Side-chain changes in a minibinder for an HPF/RaiA family protein

The target was a ribosome-associated protein of the HPF/RaiA family from Betaproteobacteria, possibly a single domain of it.

Target sequence: MQVQINTDHHLQGSEAREQWASGVVDDAMSHFADNVTRVEVHLSDENAGKGGAAVLRCKMEARVNGRPPVAVTNDAPSLDAAVNGAVHKLVRATEHALGRADKHAHEGRQLPVGDTTDDDFVPSSAPF

Starting binder: SPYVVIIFRDNNGKLHVLEFDLKEISVRSIMNFVRRLLRKYRRNRRVRRYLRRVLRRLRRIAAQ

Backbone model:
């Protein structure tokens, strides 16, 4: 499994940060190594130069064999929390992507509640 | 700002200077990173001995 760390121009590249983040991803994702070939990590400072608390963003995308990529985003006040939170979400999302029952339920489902919820703030669907 | 510096030469002779800003990455997270390095360099006695000293120092910092 390959891990690539990218940083935006507000976060100067750092070998320490890259090795640390790569290690966090490797440890968390190691049991998916037969099904995950690559994880891309994007680190950004979403509040660079603005007042108030820091907002660090970590986006992760896993390449899952035979499936669409899995992508997650996590914002936090520190890089440590941003990366750890994102990898936790990535583990859960990757488990769901590899789960046949969950994937089959989503594909065969005619229950549009998730999609309808995006369109409606209050689910007022008659006859429900 | 407080930081931790880890400096070692790898199996290929490359020098690594790893600077961690404690405002970005916690002492506990750096300890986990050092444990990962100990696994990676388990056959390098010099690097392993150094990293064990680093880990002991980090444990003392975390205990404060």
């Amino acid at each position: 499994m390959q891990v690539q760390i990218n940083t935006d121009h507000h976060l100067q590249g750092s070998e320490a940060r890259e090795q640390w983040a790569s290690g966090v991803v490797d440890d968390a994702m190691s049991h998916f190594a037969d099904n995950v070939t690559r994880v891309e990590v994007h680190l950004s400072d979403e509040n660079a130069g603005k007042g108030g608390a820091a907002v660090l963003r970590c986006k992760m995308e896993a390449r899952v064999n035979g499936r669409p990529p899995v992508a997650v985003t996590n914002d936090a006040p520190s890089l440590d929390a941003a990366v750890n939170g994102a990898v936790h979400k990535l583990v859960r999302a990757t488990e769901h992507a590899l789960g046949r029952a969950d994937k089959h339920a989503h594909e065969g489902r005619q229950l549009p509640v998730g999609d309808t919820t995006d369109d409606d703030f209050v689910p007022s669907s008659a006859p429900f | 700002s407080p930081y931790v510096v880890i400096i070692f030469r790898d199996n290929n002779g490359k020098l690594h200077v790893l600077e961690f800003d404690l405002k970005e990455i916690s002492v506990r997270s750096i300890m986990n990173f050092v444990r990962r390095l100990l696994r990676k360099y388990r056959r390098n006695r010099r690097v392993r001995r150094y990293l064990r000293r680093v880990l002991r120092r980090l444990r003392r910092i975390a205990a404060q």

The site lay on the target's helices, where Ala16, Trp20, Gly23 and Val24 formed a largely nonpolar surface bordered by Glu15, Gln19, Asp26, Asp27 and Asp80. The 64-residue binder met it with its second strand, the following loop and its first helix. All structures and all differences in binding described here came from computation, not measurement. Each step changed binder residues in the template, meaning the best design up to that point.

Step 1. Arg9Tyr and Asn32Ala were tried together, and predicted binding rose. Neither binder position, in the first strand and first helix respectively, made a lasting contact with the target before or after, so the contacts did not explain the gain. Alanine suits a helix better than asparagine and may have steadied the fold, but the changes were not tested separately. Both entered the template.

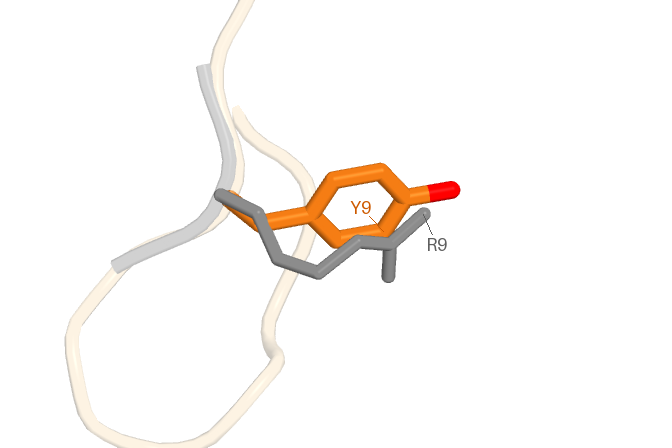
Arg9Tyr, with no target residue near enough to draw; close-ups show the old side chain in gray, the new in orange and target residues in blue. The close-ups each come from a single predicted structure, whose polar contacts are dashed; the text follows the consensus of the predictions, so the two can differ.

Step 2. Glu19Pro, Ile25Ala and Leu37Val likely disfavored complex formation strongly, and no reliable binding arrangement was found. The binder's Ile25, in the loop, had rested against the target's Trp20, while its Glu19 and Leu37 had only grazed the site. Shortening Ile25 may have uncovered the tryptophan ring, although any of the three changes could have contributed. The template was kept.

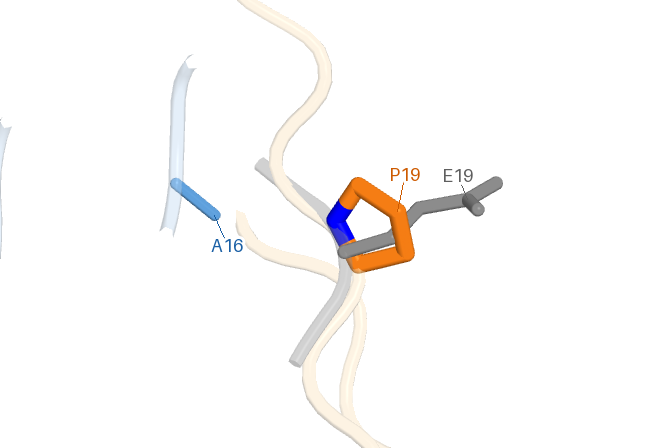
Glu19Pro beside the target's Ala16, overlaid on the template's pose.

Step 3. When Leu18Tyr and Arg36Ser were introduced, predicted binding was far looser and the binder's placement became uncertain. On the second strand, Leu18 had lain against the target's Glu15, Ala16 and Gln19. On the first helix, Arg36 had reached across the target's Gly23 and Val24, hydrogen bonding to the Gly23 backbone and forming a salt bridge with Asp27. With both regions disturbed at once, the loss could not be assigned from this step.

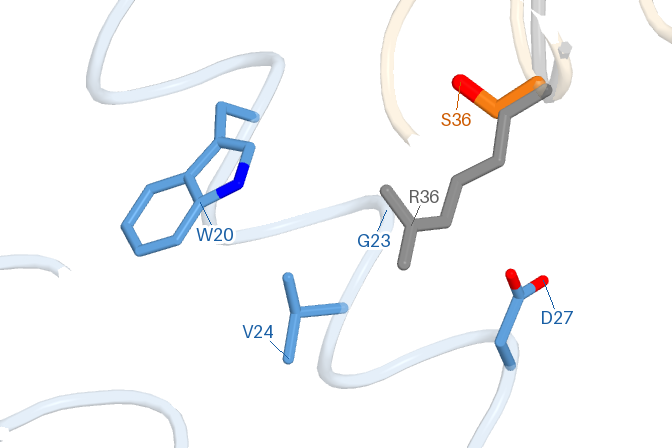
Arg36Ser near the target's Trp20, Gly23, Val24 and Asp27, overlaid on the template's pose.

Step 4. Against the target, the variant with Arg36Ser alone was predicted to perform worse than the template. The short serine only brushed the target's Gly23 and Asp27, and the salt bridge and backbone hydrogen bond were gone. In this setting it apparently supplied nothing to replace arginine's reach and charge. The loss was smaller than in step 3, which implicated Leu18Tyr there as well.

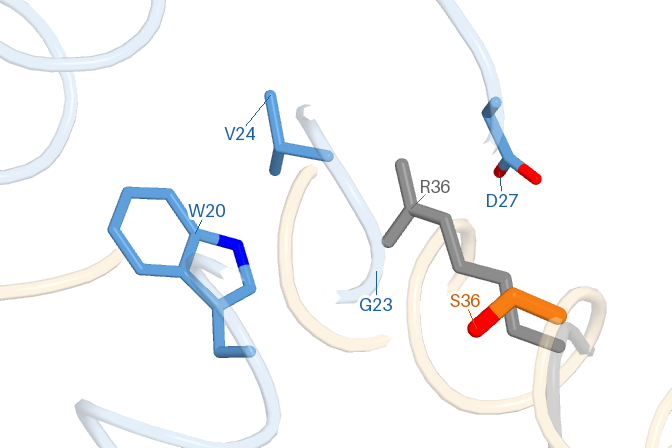
Arg36Ser with the target's Trp20, Gly23, Val24 and Asp27.

Step 5. Computationally, the binder carrying Phe20Thr and Glu24Asn bound very unfavorably compared with the template, without settling into a credible position. Its Phe20 had covered the target's Ala16 and Trp20. Its Glu24 had formed a salt bridge with the target's Arg17 and a backbone-to-backbone hydrogen bond with Asp80. The pair removed both an aromatic surface and a complementary charge, and either loss could have mattered.

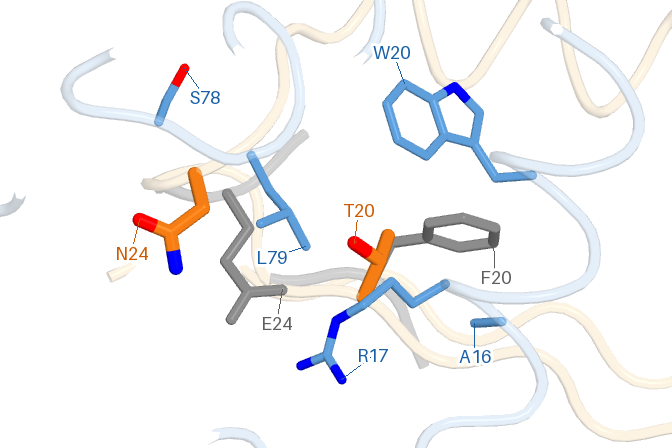
Phe20Thr and Glu24Asn near the target's Ala16, Arg17 and Trp20, overlaid on the template's pose.

Step 6. Leu18Tyr was tried with Ser29Thr, and modelled binding dropped sharply, leaving no dependable complex. The binder's Ser29 had sat against the target's Trp20 and hydrogen bonded to Asp80. Threonine keeps the hydroxyl but adds a methyl group that might crowd such a spot. Because Leu18Tyr was also present, however, this step did not establish that threonine was harmful.

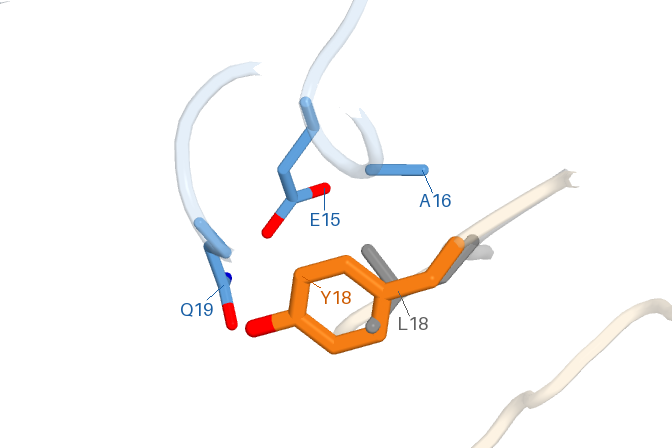
Leu18Tyr near the target's Glu15, Ala16 and Gln19, overlaid on the template's pose.

Step 7. Leu18Phe and Glu19Arg likely disfavored complex formation. The binder's Phe18 still lay against the target's Glu15, Ala16 and Gln19, and the new arginine only skimmed Ala16. However, the binder shifted, and its His16 lost a hydrogen bond to the target's Glu15. The larger ring may have nudged the strand aside, though an effect of the charge reversal could not be excluded.

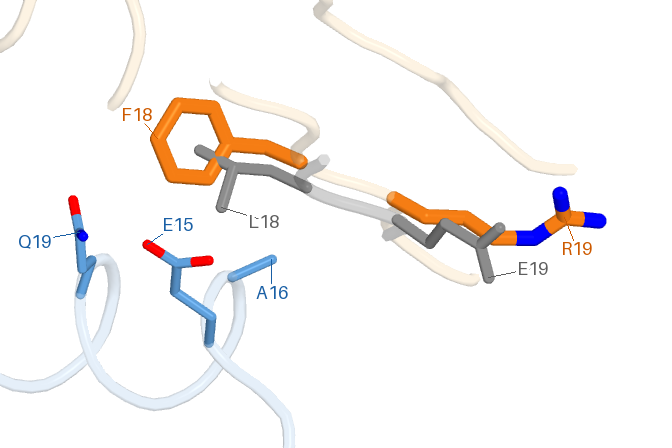
Leu18Phe and Glu19Arg with the target's Glu15, Ala16 and Gln19.

Step 8. When Leu18Tyr was introduced by itself, predicted binding was much looser, with no trustworthy docking. This change was therefore sufficient to account for the losses in steps 3 and 6. Leucine had fitted against the target's Ala16 and the neighboring Glu15 and Gln19. A longer, rigid ring tipped with a hydroxyl was probably too hard to accommodate there.

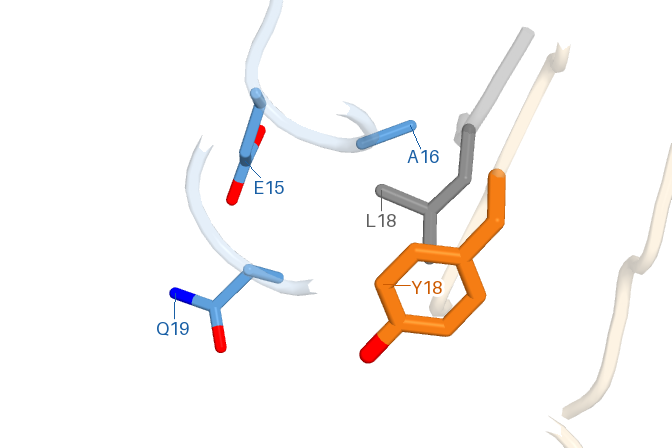
Leu18Tyr with the target's Glu15, Ala16 and Gln19.

Step 9. The variant with Glu24Leu and Arg36Gln was predicted to perform far worse than the template. In a shifted complex, the binder's Leu24 made backbone hydrogen bonds with the target's Leu79 and Asp80, and its Ile25 gained contact with Leu79. Its Gln36 kept the hydrogen bond to the target's Gly23 backbone. Yet the salt bridges to the target's Arg17 and Asp27 had both vanished, and the new neutral contacts apparently could not compensate.

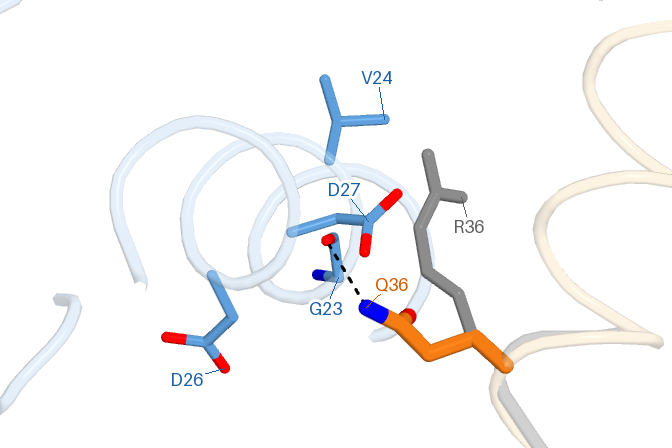
Arg36Gln near the target's Gly23, Val24, Asp26 and Asp27, with the earlier binder overlaid on the new pose.

Step 10. Computationally, the binder carrying Leu18Ser and Arg39Lys bound much less favorably than the template and could not be placed with confidence. Serine removed most of the nonpolar surface facing the target's Ala16. Lysine kept the charge with which the binder's Arg39 had paired with the target's Asp27, though with less reach. Leu18Ser was the more drastic change chemically, but its effect was not isolated.

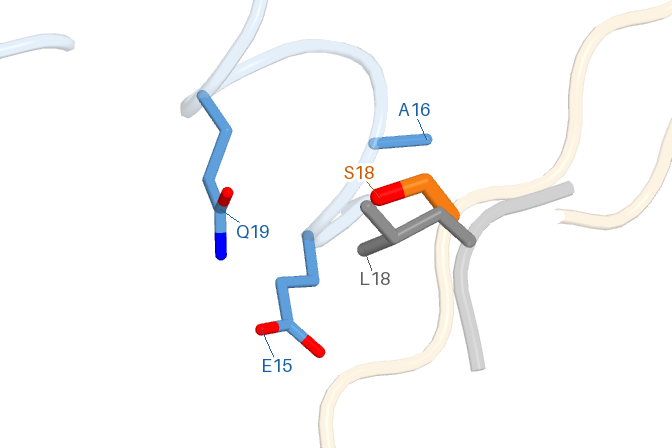
Leu18Ser near the target's Glu15, Ala16 and Gln19, overlaid on the template's pose.

Step 11. Glu24Lys was tried alone, and predicted binding fell steeply, with no convincing arrangement remaining. The change put a positive charge where the binder's glutamate had paired with the target's Arg17. Attraction probably became repulsion, which may also have unsettled the loop's backbone bond to the target's Asp80.

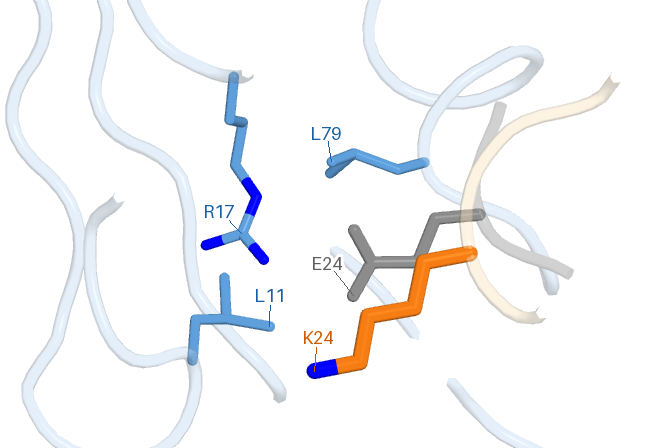
Glu24Lys with the target's Leu11, Arg17 and Leu79.

Step 12. Glu24Asn and Phe33Tyr likely disfavored complex formation severely, and the binder's position was left unresolved. Asparagine again removed the charge facing the target's Arg17. Tyrosine added a hydroxyl to a helix residue that had pressed against the target's Gln19 and Trp20, and burying such a group without a partner is costly. Either change could have been responsible.

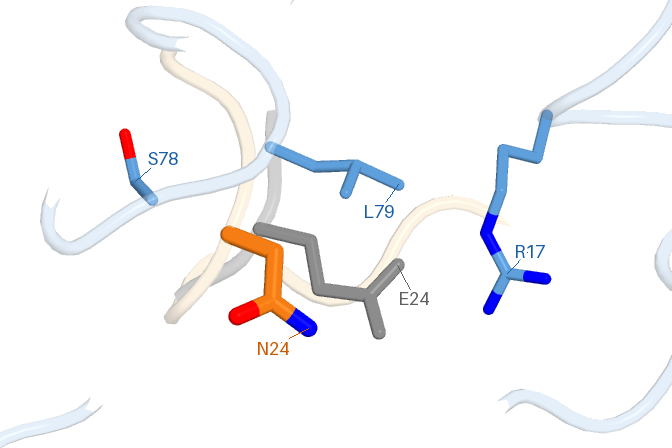
Glu24Asn near the target's Arg17, Ser78 and Leu79, overlaid on the template's pose.

Step 13. When Glu19Trp and Ile25Tyr were introduced, modelled binding was far looser and no well-defined complex emerged. The binder's Glu19 had only lightly touched the target's Ser14 and Ala16, whereas its Ile25 had directly adjoined Trp20. The large rings may have crowded the interface. As in step 2, replacing Ile25 accompanied a large loss without being shown to cause it.

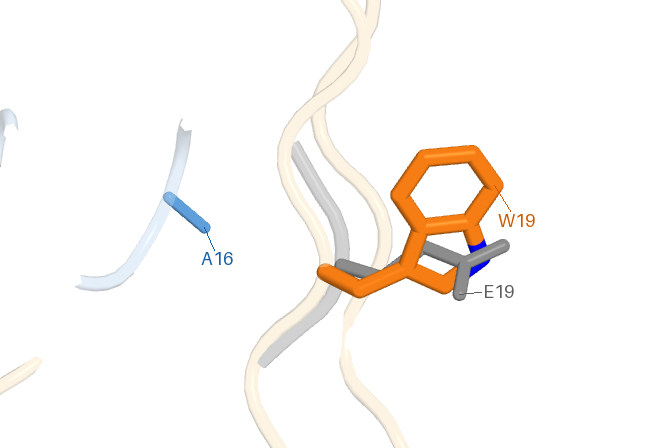
Glu19Trp beside the target's Ala16, overlaid on the template's pose.

Step 14. The variant with Glu19Arg, Glu24Lys and Arg36Glu was predicted to perform much worse than the template, and its placement was unreliable. These charge reversals set the binder's Lys24 opposite the target's Arg17, and its Glu36 opposite Asp27. Both pairings would be expected to repel, but Glu24Lys alone had already produced a large loss, so the other contributions remained unknown.

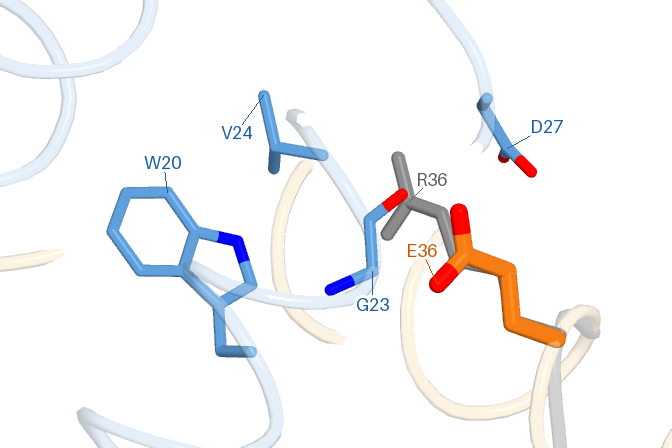
Arg36Glu near the target's Trp20, Gly23, Val24 and Asp27, overlaid on the template's pose.

Step 15. Computationally, the binder carrying Tyr3Arg bound favorably compared with the template. Neither side chain at this first-strand position engaged the target consistently, so direct contacts offered no explanation. Added positive charge might have complemented the acidic site from a distance, or the binder's own fold might have benefited. The change was carried forward.

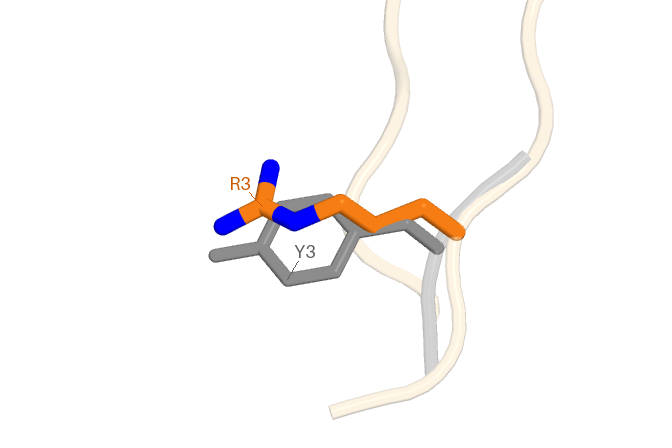
Tyr3Arg, with no target residue near enough to draw.

Step 16. Glu19Pro, Ile30Leu and Arg36Ser were tried together, and predicted binding rose. The binder's Ser36 gave up the salt bridge to the target's Asp27, but lay against Gly23 and Asp26 and hydrogen bonded to the latter. Its Pro19 grazed the target's Ala16, and its Leu30 now brushed Trp20. The binder's Ser29 gained a hydrogen bond and close contact with the target's Trp20, and its Ala32 met Val24. Meanwhile, its Leu18 lost contact with the target's Gln19, and its Glu24 lost the backbone bond to Asp80.

These contacts suggested that the helix had settled closer, allowing serine to find a partner it had lacked in step 4. No single change could be credited, and all three entered the template.

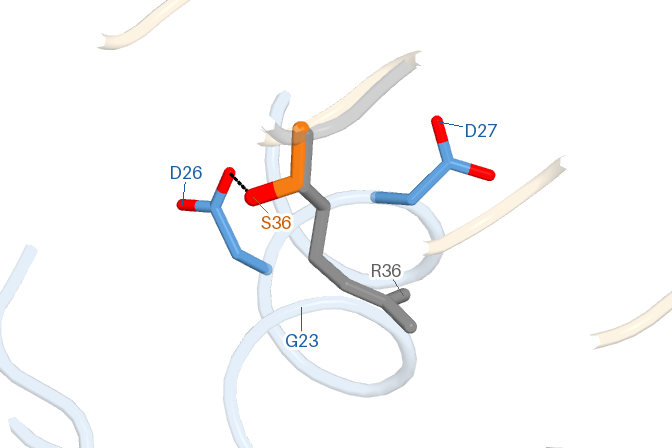
Arg36Ser near the target's Gly23, Asp26 and Asp27, with the earlier binder overlaid on the new pose.

Step 17. Val27Pro likely left complex formation about the same. Neither residue at this binder position held a contact with the target, although the binder's Leu18 regained contact with the target's Gln19. Proline is often tolerated at the beginning of a helix, which may explain the neutral result. The template kept valine.

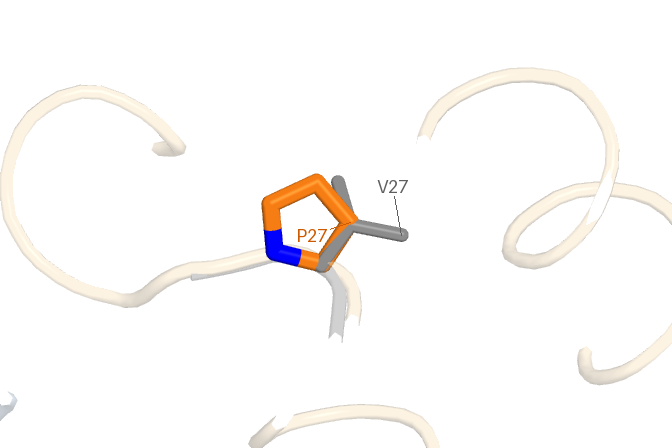
Val27Pro, with no target residue near enough to draw.

Step 18. When Leu18Met and Ser26Tyr were introduced, predicted binding was far looser. The binder adopted a different orientation in which neither new residue engaged the target. Its Leu18 had lain against the target's Glu15 and Ala16, and its Ser26 had hydrogen bonded to Asp80 through both backbone and side chain. Tyrosine probably could not reproduce that compact geometry, though methionine may also have contributed.

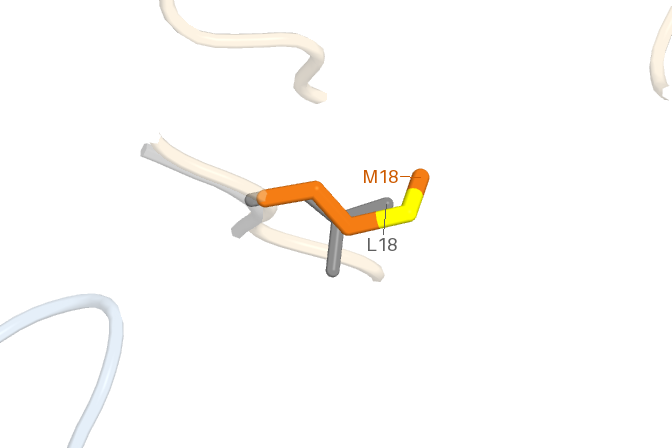
Leu18Met, with the earlier binder overlaid on the new pose and no target residue near enough to draw.

Step 19. The Ser26Gly variant was predicted to perform far worse than the template, and no reliable complex was obtained. Glycine removed the hydroxyl that had bonded to the target's Asp80 and would have made the binder's loop more flexible. With tyrosine also unsuccessful, albeit in a pair, the position appeared to need a small hydrogen-bonding side chain.

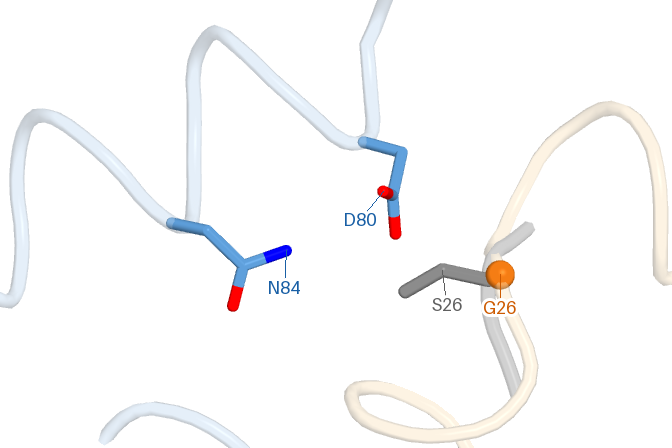
Ser26Gly near the target's Asp80 and Asn84, overlaid on the template's pose.

The best design overall was that of step 16, carrying Tyr3Arg, Arg9Tyr, Glu19Pro, Ile30Leu, Asn32Ala and Arg36Ser. It had a confidently modelled interface and was predicted to bind far better than the starting binder.

Final binder: SPRVVIIFYDNNGKLHVLPFDLKEISVRSLMAFVRSLLRKYRRNRRVRRYLRRVLRRLRRIAAQ

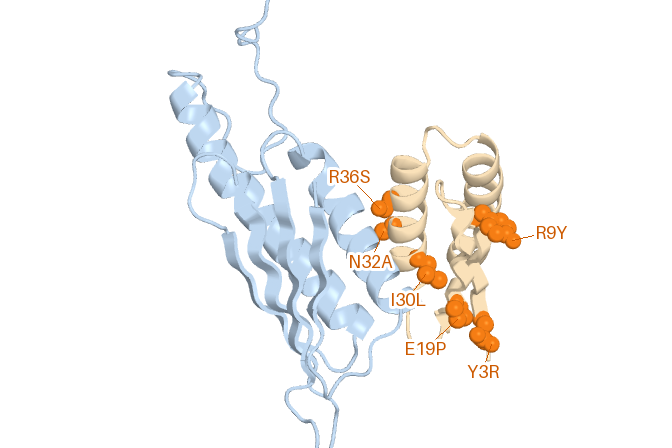
The final complex, with the target in pale blue, the binder in pale orange and side chains differing from the start as orange spheres.

The predictions favored nonpolar cover for the target's Trp20, supplied by the binder's Phe20, Ile25 and Phe33, although none of these was changed alone. They favored leucine at binder position 18, against the target's Glu15 and Ala16, with the binder's His16 hydrogen bonding to Glu15. Small hydroxyl side chains, the binder's Ser26 and Ser29, suited the target's Asp80.

Along the helix, the favored design placed the binder's small Ala32 and Ser36 against the target's Val24 and Gly23 respectively. Its Ser36 also hydrogen bonded to the target's Asp26, while its Arg35 and Arg39 formed salt bridges with Asp27 and Asp26. Glutamate remained the preferred residue at binder position 24, although its salt bridge to the target's Arg17 was not among the final contacts.

The changes most clearly disfavored by the predictions were tyrosine at binder position 18, lysine at 24 and glycine at 26. Serine at 36 was disfavored as a lone replacement for arginine, and was favored only in a combination where it found a new partner on the target.